User: The target is a PemK-like, MazF-like toxin of a type II toxin-antitoxin system. Where does this nanobody sit on it?

Target: MTDEDPVYDRGDVVYGDDPFKGEEDARPWVIISNHGDKPFHGEQYIALTLTTKSWMDGLIEIPETAWIRGGTPDKSRIVPWGVQSIDADDIEFWQGTVDEQILDEAIAALIDEIADETTVDEDN

Starting nanobody: QVQLVESGGGLVQAGGSLRLSCAASGSSFSILEMGWYRQAPGKQRELVAAITLGGRTEYADSVKGRFTISRGNAKNTVYLQMNSLSVEDTAVYYCAAAVWGRKKPGWGEESYQYWGQGTQVTVSS

Co-folded model of the target and the binder:
Amino acid sequence: MTDEDPVYDRGDVVYGDDPFKGEEDARPWVIISNHGDKPFHGEQYIALTLTTKSWMDGLIEIPETAWIRGGTPDKSRIVPWGVQSIDADDIEFWQGTVDEQILDEAIAALIDEIADETTVDEDN
Amino acid sequence: QVQLVESGGGLVQAGGSLRLSCAASGSSFSILEMGWYRQAPGKQRELVAAITLGGRTEYADSVKGRFTISRGNAKNTVYLQMNSLSVEDTAVYYCAAAVWGRKKPGWGEESYQYWGQGTQVTVSS
Repeated sequence: MTDEDPVYDRGDVVYGDDPFKGEEDARPWVIISNHGDKPFHGEQYIALTLTTKSWMDGLIEIPETAWIRGGTPDKSRIVPWGVQSIDADDIEFWQGTVDEQILDEAIAALIDEIADETTVDEDN
Repeated sequence: QVQLVESGGGLVQAGGSLRLSCAASGSSFSILEMGWYRQAPGKQRELVAAITLGGRTEYADSVKGRFTISRGNAKNTVYLQMNSLSVEDTAVYYCAAAVWGRKKPGWGEESYQYWGQGTQVTVSS
């Protein structure tokens, strides 16, 4: 990590390459990983993609008031199942930061997508 | 790259209103934040109001409740509605824009890369 490279925080929305689709399909991502004591500080991030599409169920809308700073040109929604590991070198620019409530909602939705309901004992 | 053109300044009596407009040309999708600064004779330039692409606003304490910043439908135009004007509001008003970059912008004037030429607002008693 060079001194020119920024370190992003949880809730930052960045624009960068899709790891599967490459540079031609760059898109916005909301960072959900804790960057503090991680071994890859500022080198990799876990993120959820954003979309302007509204036809899928389970998307998390970002109201205007949820943007602490910045924003996207069109109303965007977080895709809870759109999780990727993003290389810092693939980030082109920072677009904004969303509040903790939206971030917590997105993380909870991601966890619901991957949780094994049989190990979450319904008898509790 | 980004060119900012202000309009709407002029002479107005105390207690009156003006609406400033600023249109950005070039790359409207790259504009993260727009704002208005002002500079009165013999004073440092100061923030008046700012609005993010997401719609969040900030105001100087001296203008809260009297001035309203807004963005147009295409998000490439910003307006400053100035009500209840007083002589202390006399200044050159500058439109400013911050564009996307890898670094998060700083707080304050240095975070704005593009500036308009300024428009004079003069409030007479």

Expert: The site spans the target's Trp67 to Pro73 loop, its Glu92 to Gln95 strand, and an acidic N-terminal stretch including Asp9 and Asp12. All structures and binding effects here are computed predictions, not laboratory measurements. Numbering is sequential along each chain, not by an antibody scheme. Each design modifies the parent, meaning the best design so far.

User: Binder Gly54, in CDR2, shares a backbone hydrogen bond with target Gly70. Is binding preserved, improved, or reduced following Gly54Glu?

Expert: Reduced, the prediction says, so the parent stays. No reliable pose emerges; glutamate may be too large or too charged for this spot.

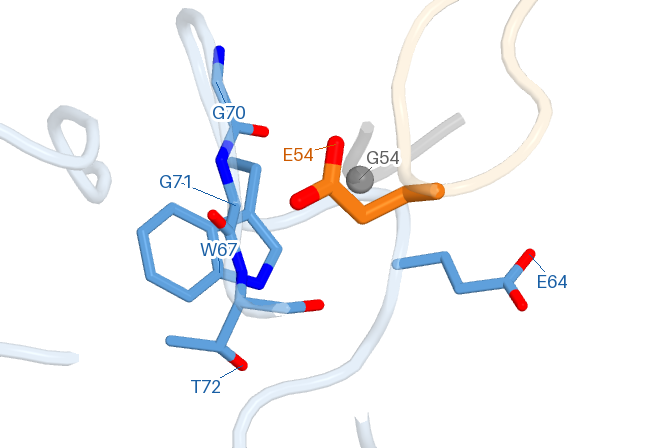
Gly54Glu, with the old residue in gray, the new in orange, and target Glu64, Trp67 and Gly70 to Thr72 in blue. The close-ups each come from a single predicted structure, whose polar contacts are dashed; the text counts only contacts that most of the models share.

User: Binder Thr52 lies against target Arg69 and Gly70, hydrogen bonding to the latter's backbone. In CDR3, the Gly106 backbone bonds to target Arg69. Is the Thr52Ile, Gly106Pro variant a weaker or stronger partner?

Expert: Stronger, it appears from the model, and it becomes the parent. Ile52 rests on target Trp67 and Arg69, while Pro106 only grazes Arg69. Binder Arg56 trades packing on target Ile68 for a bond to the Trp67 backbone. Hydrophobic packing or a stiffer CDR3 could help, but neither substitution is tested alone.

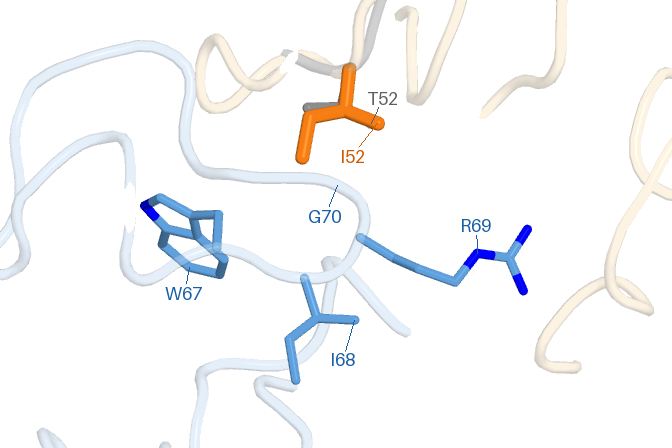
Thr52Ile beside target Trp67, Ile68, Arg69 and Gly70.

User: Binder Leu53, in CDR2, covers target Gly71, Thr72 and Pro73. Say what Leu53Asp does to the interaction.

Expert: It loosens the predicted interaction, so leucine stays. The design has no dependable pose. A charged group probably suits this surface less than a nonpolar one.

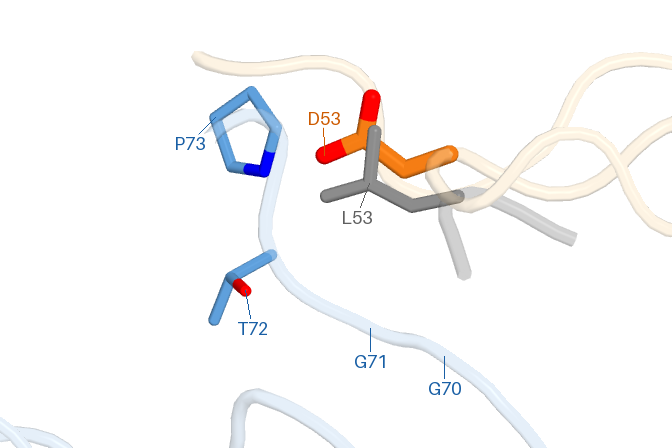
Leu53Asp with target Gly70 to Pro73.

User: In CDR3, Arg102 contacts target Pro6 and Glu92 and hydrogen bonds with Tyr8, Ala88 and Ile91. Binder Pro106 brushes target Arg69. Is binding preserved, improved, or reduced following Arg102Asn with Pro106Ser?

Expert: Greatly reduced in the prediction, and both are dropped. The model cannot place the binder confidently. Lost arginine reach or a looser loop could be responsible.

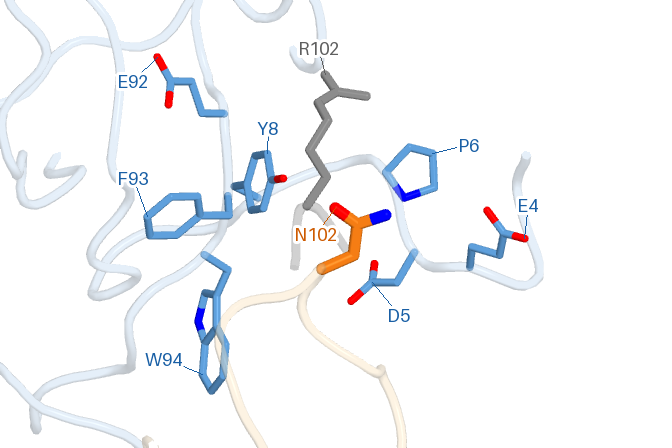
Arg102Asn near target Pro6, Tyr8 and Glu92 to Trp94.

User: Binder Lys104, in CDR3, forms salt bridges with target Asp9 and Asp12 and leans on Trp94, while binder Pro106 skims target Arg69. Is the Lys104Asn, Pro106Asp variant a weaker or stronger partner?

Expert: Much weaker, as modelled, so the parent stands. No trustworthy pose results. Removing a positive charge and adding a negative one near an acidic patch is a plausible cause, though the effects cannot be separated.

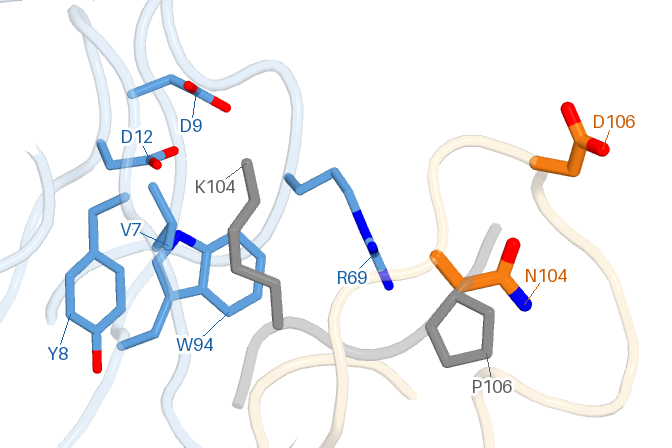
Lys104Asn and Pro106Asp laid onto the parent's pose, with target Asp9, Asp12, Arg69 and Trp94.

User: In CDR2, Arg56 bonds to the backbone of target Thr65 and Trp67. In CDR3, Trp100 contacts target Pro73, Phe93 and Gln95. Say what Arg56Gln with Trp100Tyr does to the interaction.

Expert: Nothing notable; the predicted interaction holds, and the parent is unchanged. Gln56 keeps both bonds and packs against target Thr65. Tyr100 keeps the ring contacts and adds hydrogen bonds to target Gln95 and the Gly71 backbone. The substitutions may be neutral or may cancel.

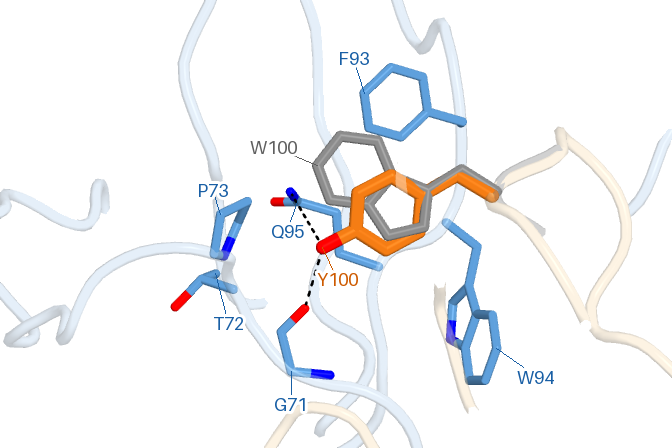
Trp100Tyr among target Gly71, Pro73, Phe93 and Gln95.

User: With binder Trp100 still against target Pro73, Phe93 and Gln95, is binding preserved, improved, or reduced following Trp100Tyr alone?

Expert: Improved, by prediction, making this the parent. Tyr100 packs against target Phe93 and Gln95 and hydrogen bonds to Gln95 and the Gly71 backbone. A ring with a polar tip seems to suit this partly polar site. By inference, Arg56Gln offsets that gain in the previous design.

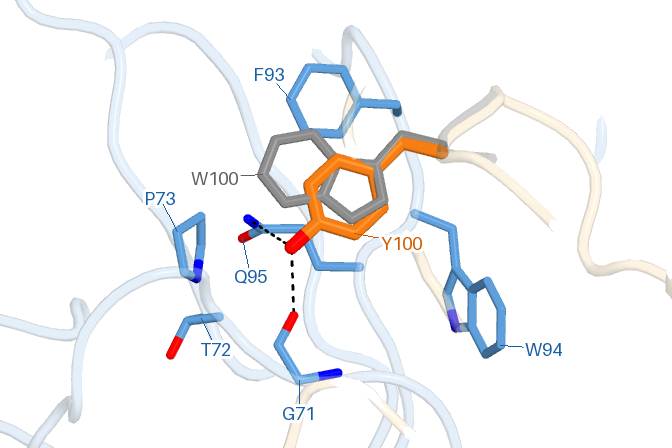
Trp100Tyr with target Gly71 to Pro73 and Phe93 to Gln95.

User: Binder Lys103, in CDR3, hardly reaches target Pro6. Is the Lys103Asn variant a weaker or stronger partner?

Expert: Apparently neither, in the model, so lysine stays. Asn103 makes only glancing contact with target Pro6 and Trp94, suggesting this side chain contributes little.

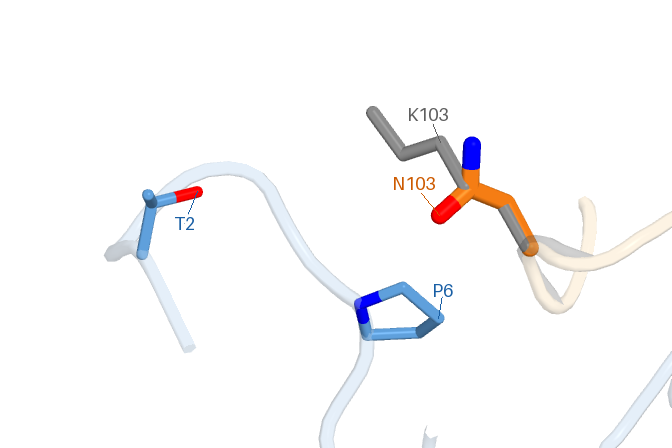
Lys103Asn near target Thr2 and Pro6.

User: Binder Leu53 lies along target Gly71 to Pro73 and shares a backbone bond with Gly70. Say what Leu53Phe does to the interaction.

Expert: It loosens the predicted interaction sharply and is discarded. Phe53 covers the same stretch but loses the backbone bond. Bonds from binder Arg56 to target Thr65 and binder Tyr100 to target Gln95 also disappear. The bulky ring may displace its neighbors; taken with the aspartate result, both size and nonpolar character seem to matter.

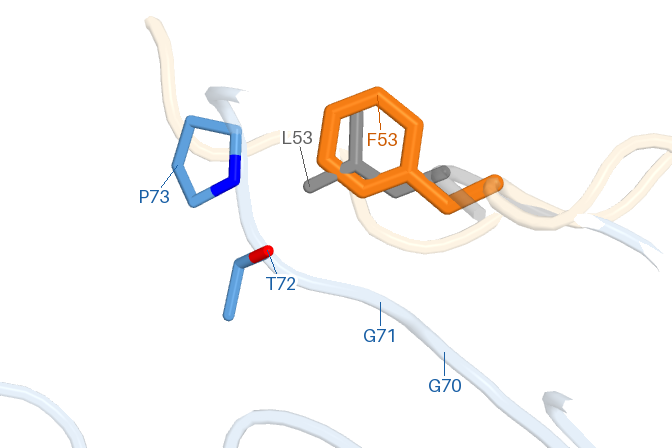
Leu53Phe beside target Gly70 to Pro73.

User: Binder Ser30, in CDR1, has no consistent contact with the target. Is binding preserved, improved, or reduced following Ser30Ile?

Expert: Improved, as computed, and this becomes the parent. Ile30 reaches target Pro73, probably extending the nonpolar contact around that ring.

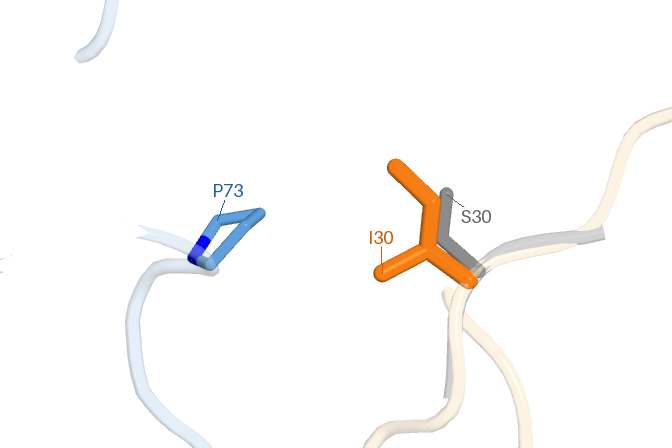
Ser30Ile with target Pro73.

User: Binder Gly54 still has its backbone bond to target Gly70. Is the Gly54Ala variant a weaker or stronger partner?

Expert: Neither, the prediction suggests, and glycine stays. Ala54 keeps the bond and touches target Trp67, while binder Arg102 gains a salt bridge to target Asp5, without net benefit. There seems to be room for a methyl group where glutamate fares poorly.

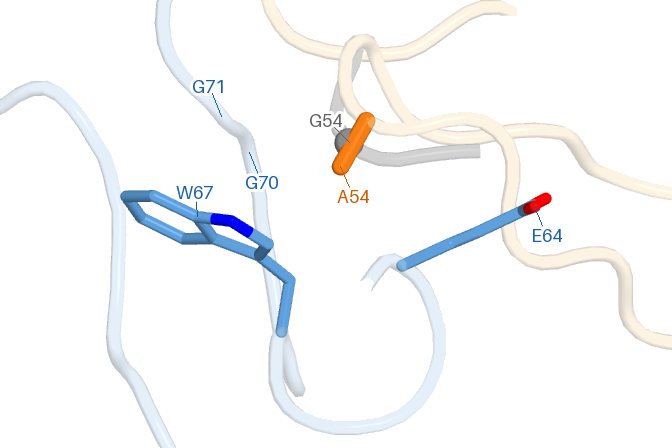
Gly54Ala near target Glu64, Trp67, Gly70 and Gly71.

User: Binder Lys104 pairs with target Asp9 and Asp12 and rests on Trp94. Ser111, also in CDR3, grazes target Arg69. Say what Lys104Arg with Ser111Ala does to the interaction.

Expert: Nothing notable; the modelled interaction holds, and neither is adopted. Arg104 retains both salt bridges and the Trp94 contact, adding a bond to the target's Val7 backbone. Ala111 remains peripheral. Positive charge at 104 probably matters more than which residue supplies it.

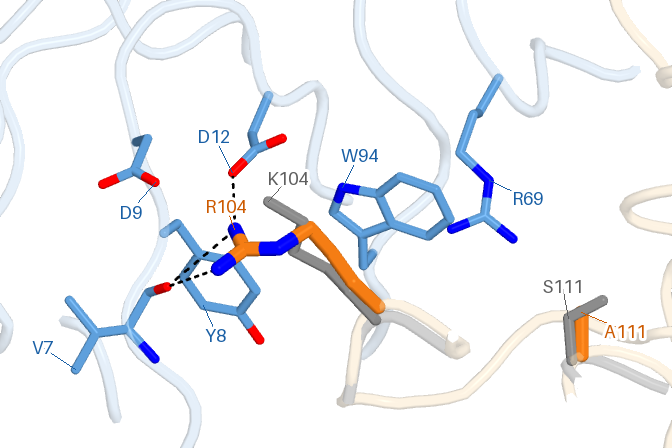
Lys104Arg and Ser111Ala with target Val7, Asp9, Asp12, Arg69 and Trp94.

User: In this parent, binder Lys103 lies against target Glu4. Is binding preserved, improved, or reduced following Lys103Glu?

Expert: Preserved, according to the prediction, and the parent stays. Glu103 sits near the like charge of target Asp3, while binder Arg102 gains a salt bridge to target Asp5. As with asparagine, the position seems tolerant.

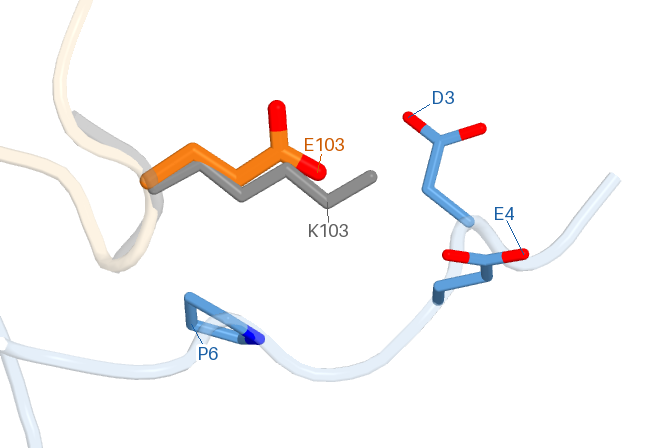
Lys103Glu beside target Asp3, Glu4 and Pro6.

User: Binder Arg102 contacts target Pro6, bonds through its own backbone to Tyr8, and bonds to the backbone of Ala88 and Ile91. Is the variant with only Arg102Asn a weaker or stronger partner?

Expert: Far weaker, it appears from the model, so arginine stays. Asn102 merely brushes target Phe93 and Trp94, and is probably too short to span arginine's contacts. This substitution could by itself explain the earlier loss alongside Pro106Ser.

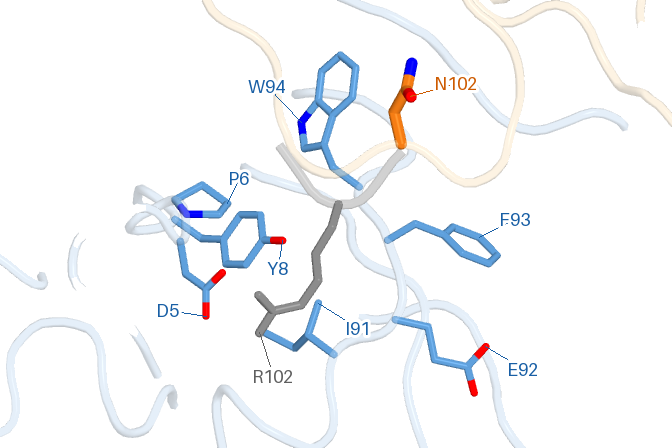
Arg102Asn with target Asp5, Pro6, Tyr8 and Ile91 to Trp94.

User: Binder Arg56 now bonds to the backbone of target Trp67 and Ile68. Gly101, in CDR3, pairs backbone to backbone with target Trp94. Say what Arg56Trp with Gly101Glu does to the interaction.

Expert: It greatly loosens the predicted interaction, and both are dropped. No reliable pose remains. Glutamate may crowd the target strand, or tryptophan may disrupt the loop contacts, but neither can be singled out.

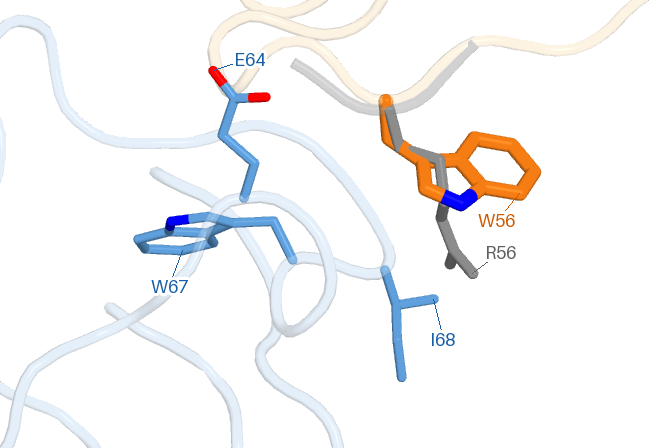
Arg56Trp laid onto the parent's pose, with target Glu64, Trp67 and Ile68.

User: Binder Glu33, in CDR1, forms a salt bridge with target Arg69 in the starting design but scarcely meets it in the parent. Is binding preserved, improved, or reduced following Glu33Asp?

Expert: Strongly reduced, as predicted by the model, so glutamate stays. Asp33 grazes target Gly70. Binder Leu53 loses its bond to that glycine, and framework Lys75 loses one to the target's Pro73 backbone. Glu33's own contacts do not explain so large an effect; it may help position neighboring loops.

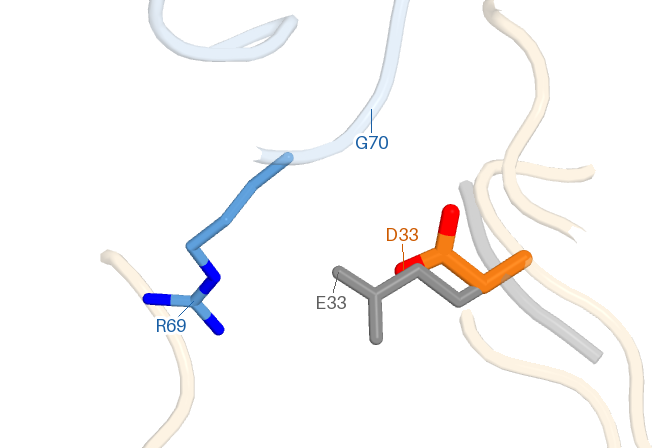
Glu33Asp near target Arg69 and Gly70.

User: Binder Tyr100 rests on target Phe93 and Gln95 and bonds to Gly71 and Gln95. Is the Tyr100Glu variant a weaker or stronger partner?

Expert: Weaker, the model indicates, so tyrosine stays. Glu100 keeps only the Phe93 contact, and binder Leu32 leaves target Gly70. New links from binder Glu33 to target Gly70 and binder Arg102 to target Asp5 do not compensate. The site likely prefers an aromatic ring to a flexible acid.

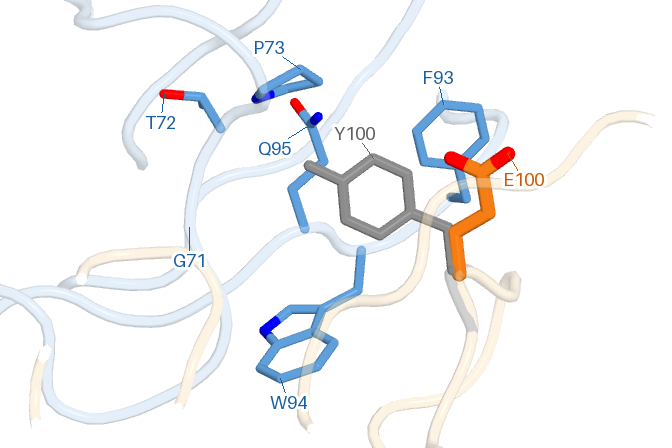
Tyr100Glu among target Gly71, Pro73, Phe93 and Gln95.

User: Binder Gly55, in CDR2, has only marginal contact with target Glu64. Say what Gly55Ala does to the interaction.

Expert: It loosens the computed interaction severely and is not kept. Ala55 is just as marginal, but binder Ile52 loses its packing on target Trp67 and Arg69, and binder Leu53 its bond to target Gly70, although binder Tyr100 gains contact with target Pro73. Glycine may permit a CDR2 turn that alanine strains.

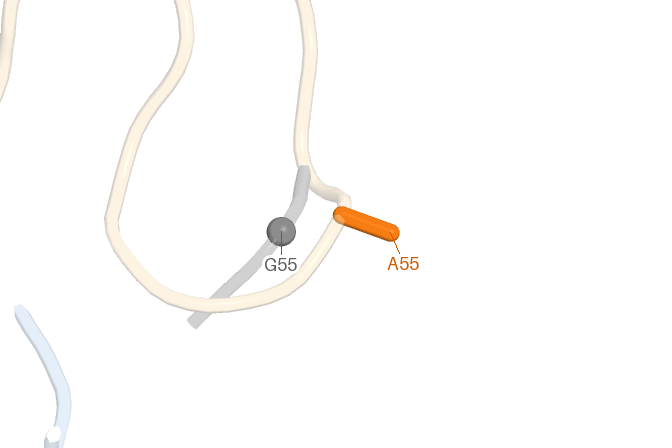
Gly55Ala, with the parent laid onto the new pose and no target residue close enough to draw.

User: Which design is best overall?

Expert: The one carrying Ser30Ile, Thr52Ile, Trp100Tyr and Gly106Pro. It is predicted to bind far better than the starting nanobody, with moderate confidence in its interface.

Final nanobody: QVQLVESGGGLVQAGGSLRLSCAASGSSFIILEMGWYRQAPGKQRELVAAIILGGRTEYADSVKGRFTISRGNAKNTVYLQMNSLSVEDTAVYYCAAAVYGRKKPPWGEESYQYWGQGTQVTVSS

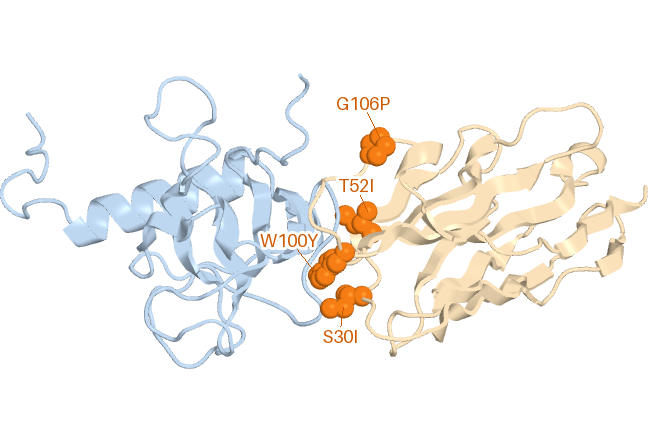
The final complex, with the target pale blue, the binder pale orange, and side chains that differ from the start as orange spheres.

User: What does this target want from a binder?

Expert: Along the target's Trp67 to Pro73 loop, the predictions favor medium-sized aliphatic side chains: binder Ile30, Leu53 and Ile52, the last supported only together with Pro106. CDR2 also bonds to this loop's backbone, and does best with glycine or alanine at 54, glycine at 55 and probably arginine at 56.

At the target strand and acidic patch, they favor binder Tyr100 for packing plus hydrogen bonds, Arg102 for reach, and lysine or arginine at 104 to meet target Asp9 and Asp12. Binder Gly101 pairs with the strand and seems worth keeping, though it is never changed alone. Position 103 tolerates neutral or acidic replacements.

The predictions disfavor acids at binder positions 53, 54 and 100, phenylalanine at 53, and shortening Arg102 or Glu33. They also argue for care with residues such as Glu33 and Gly55, which hardly meet the target yet appear to hold the contacting residues in place.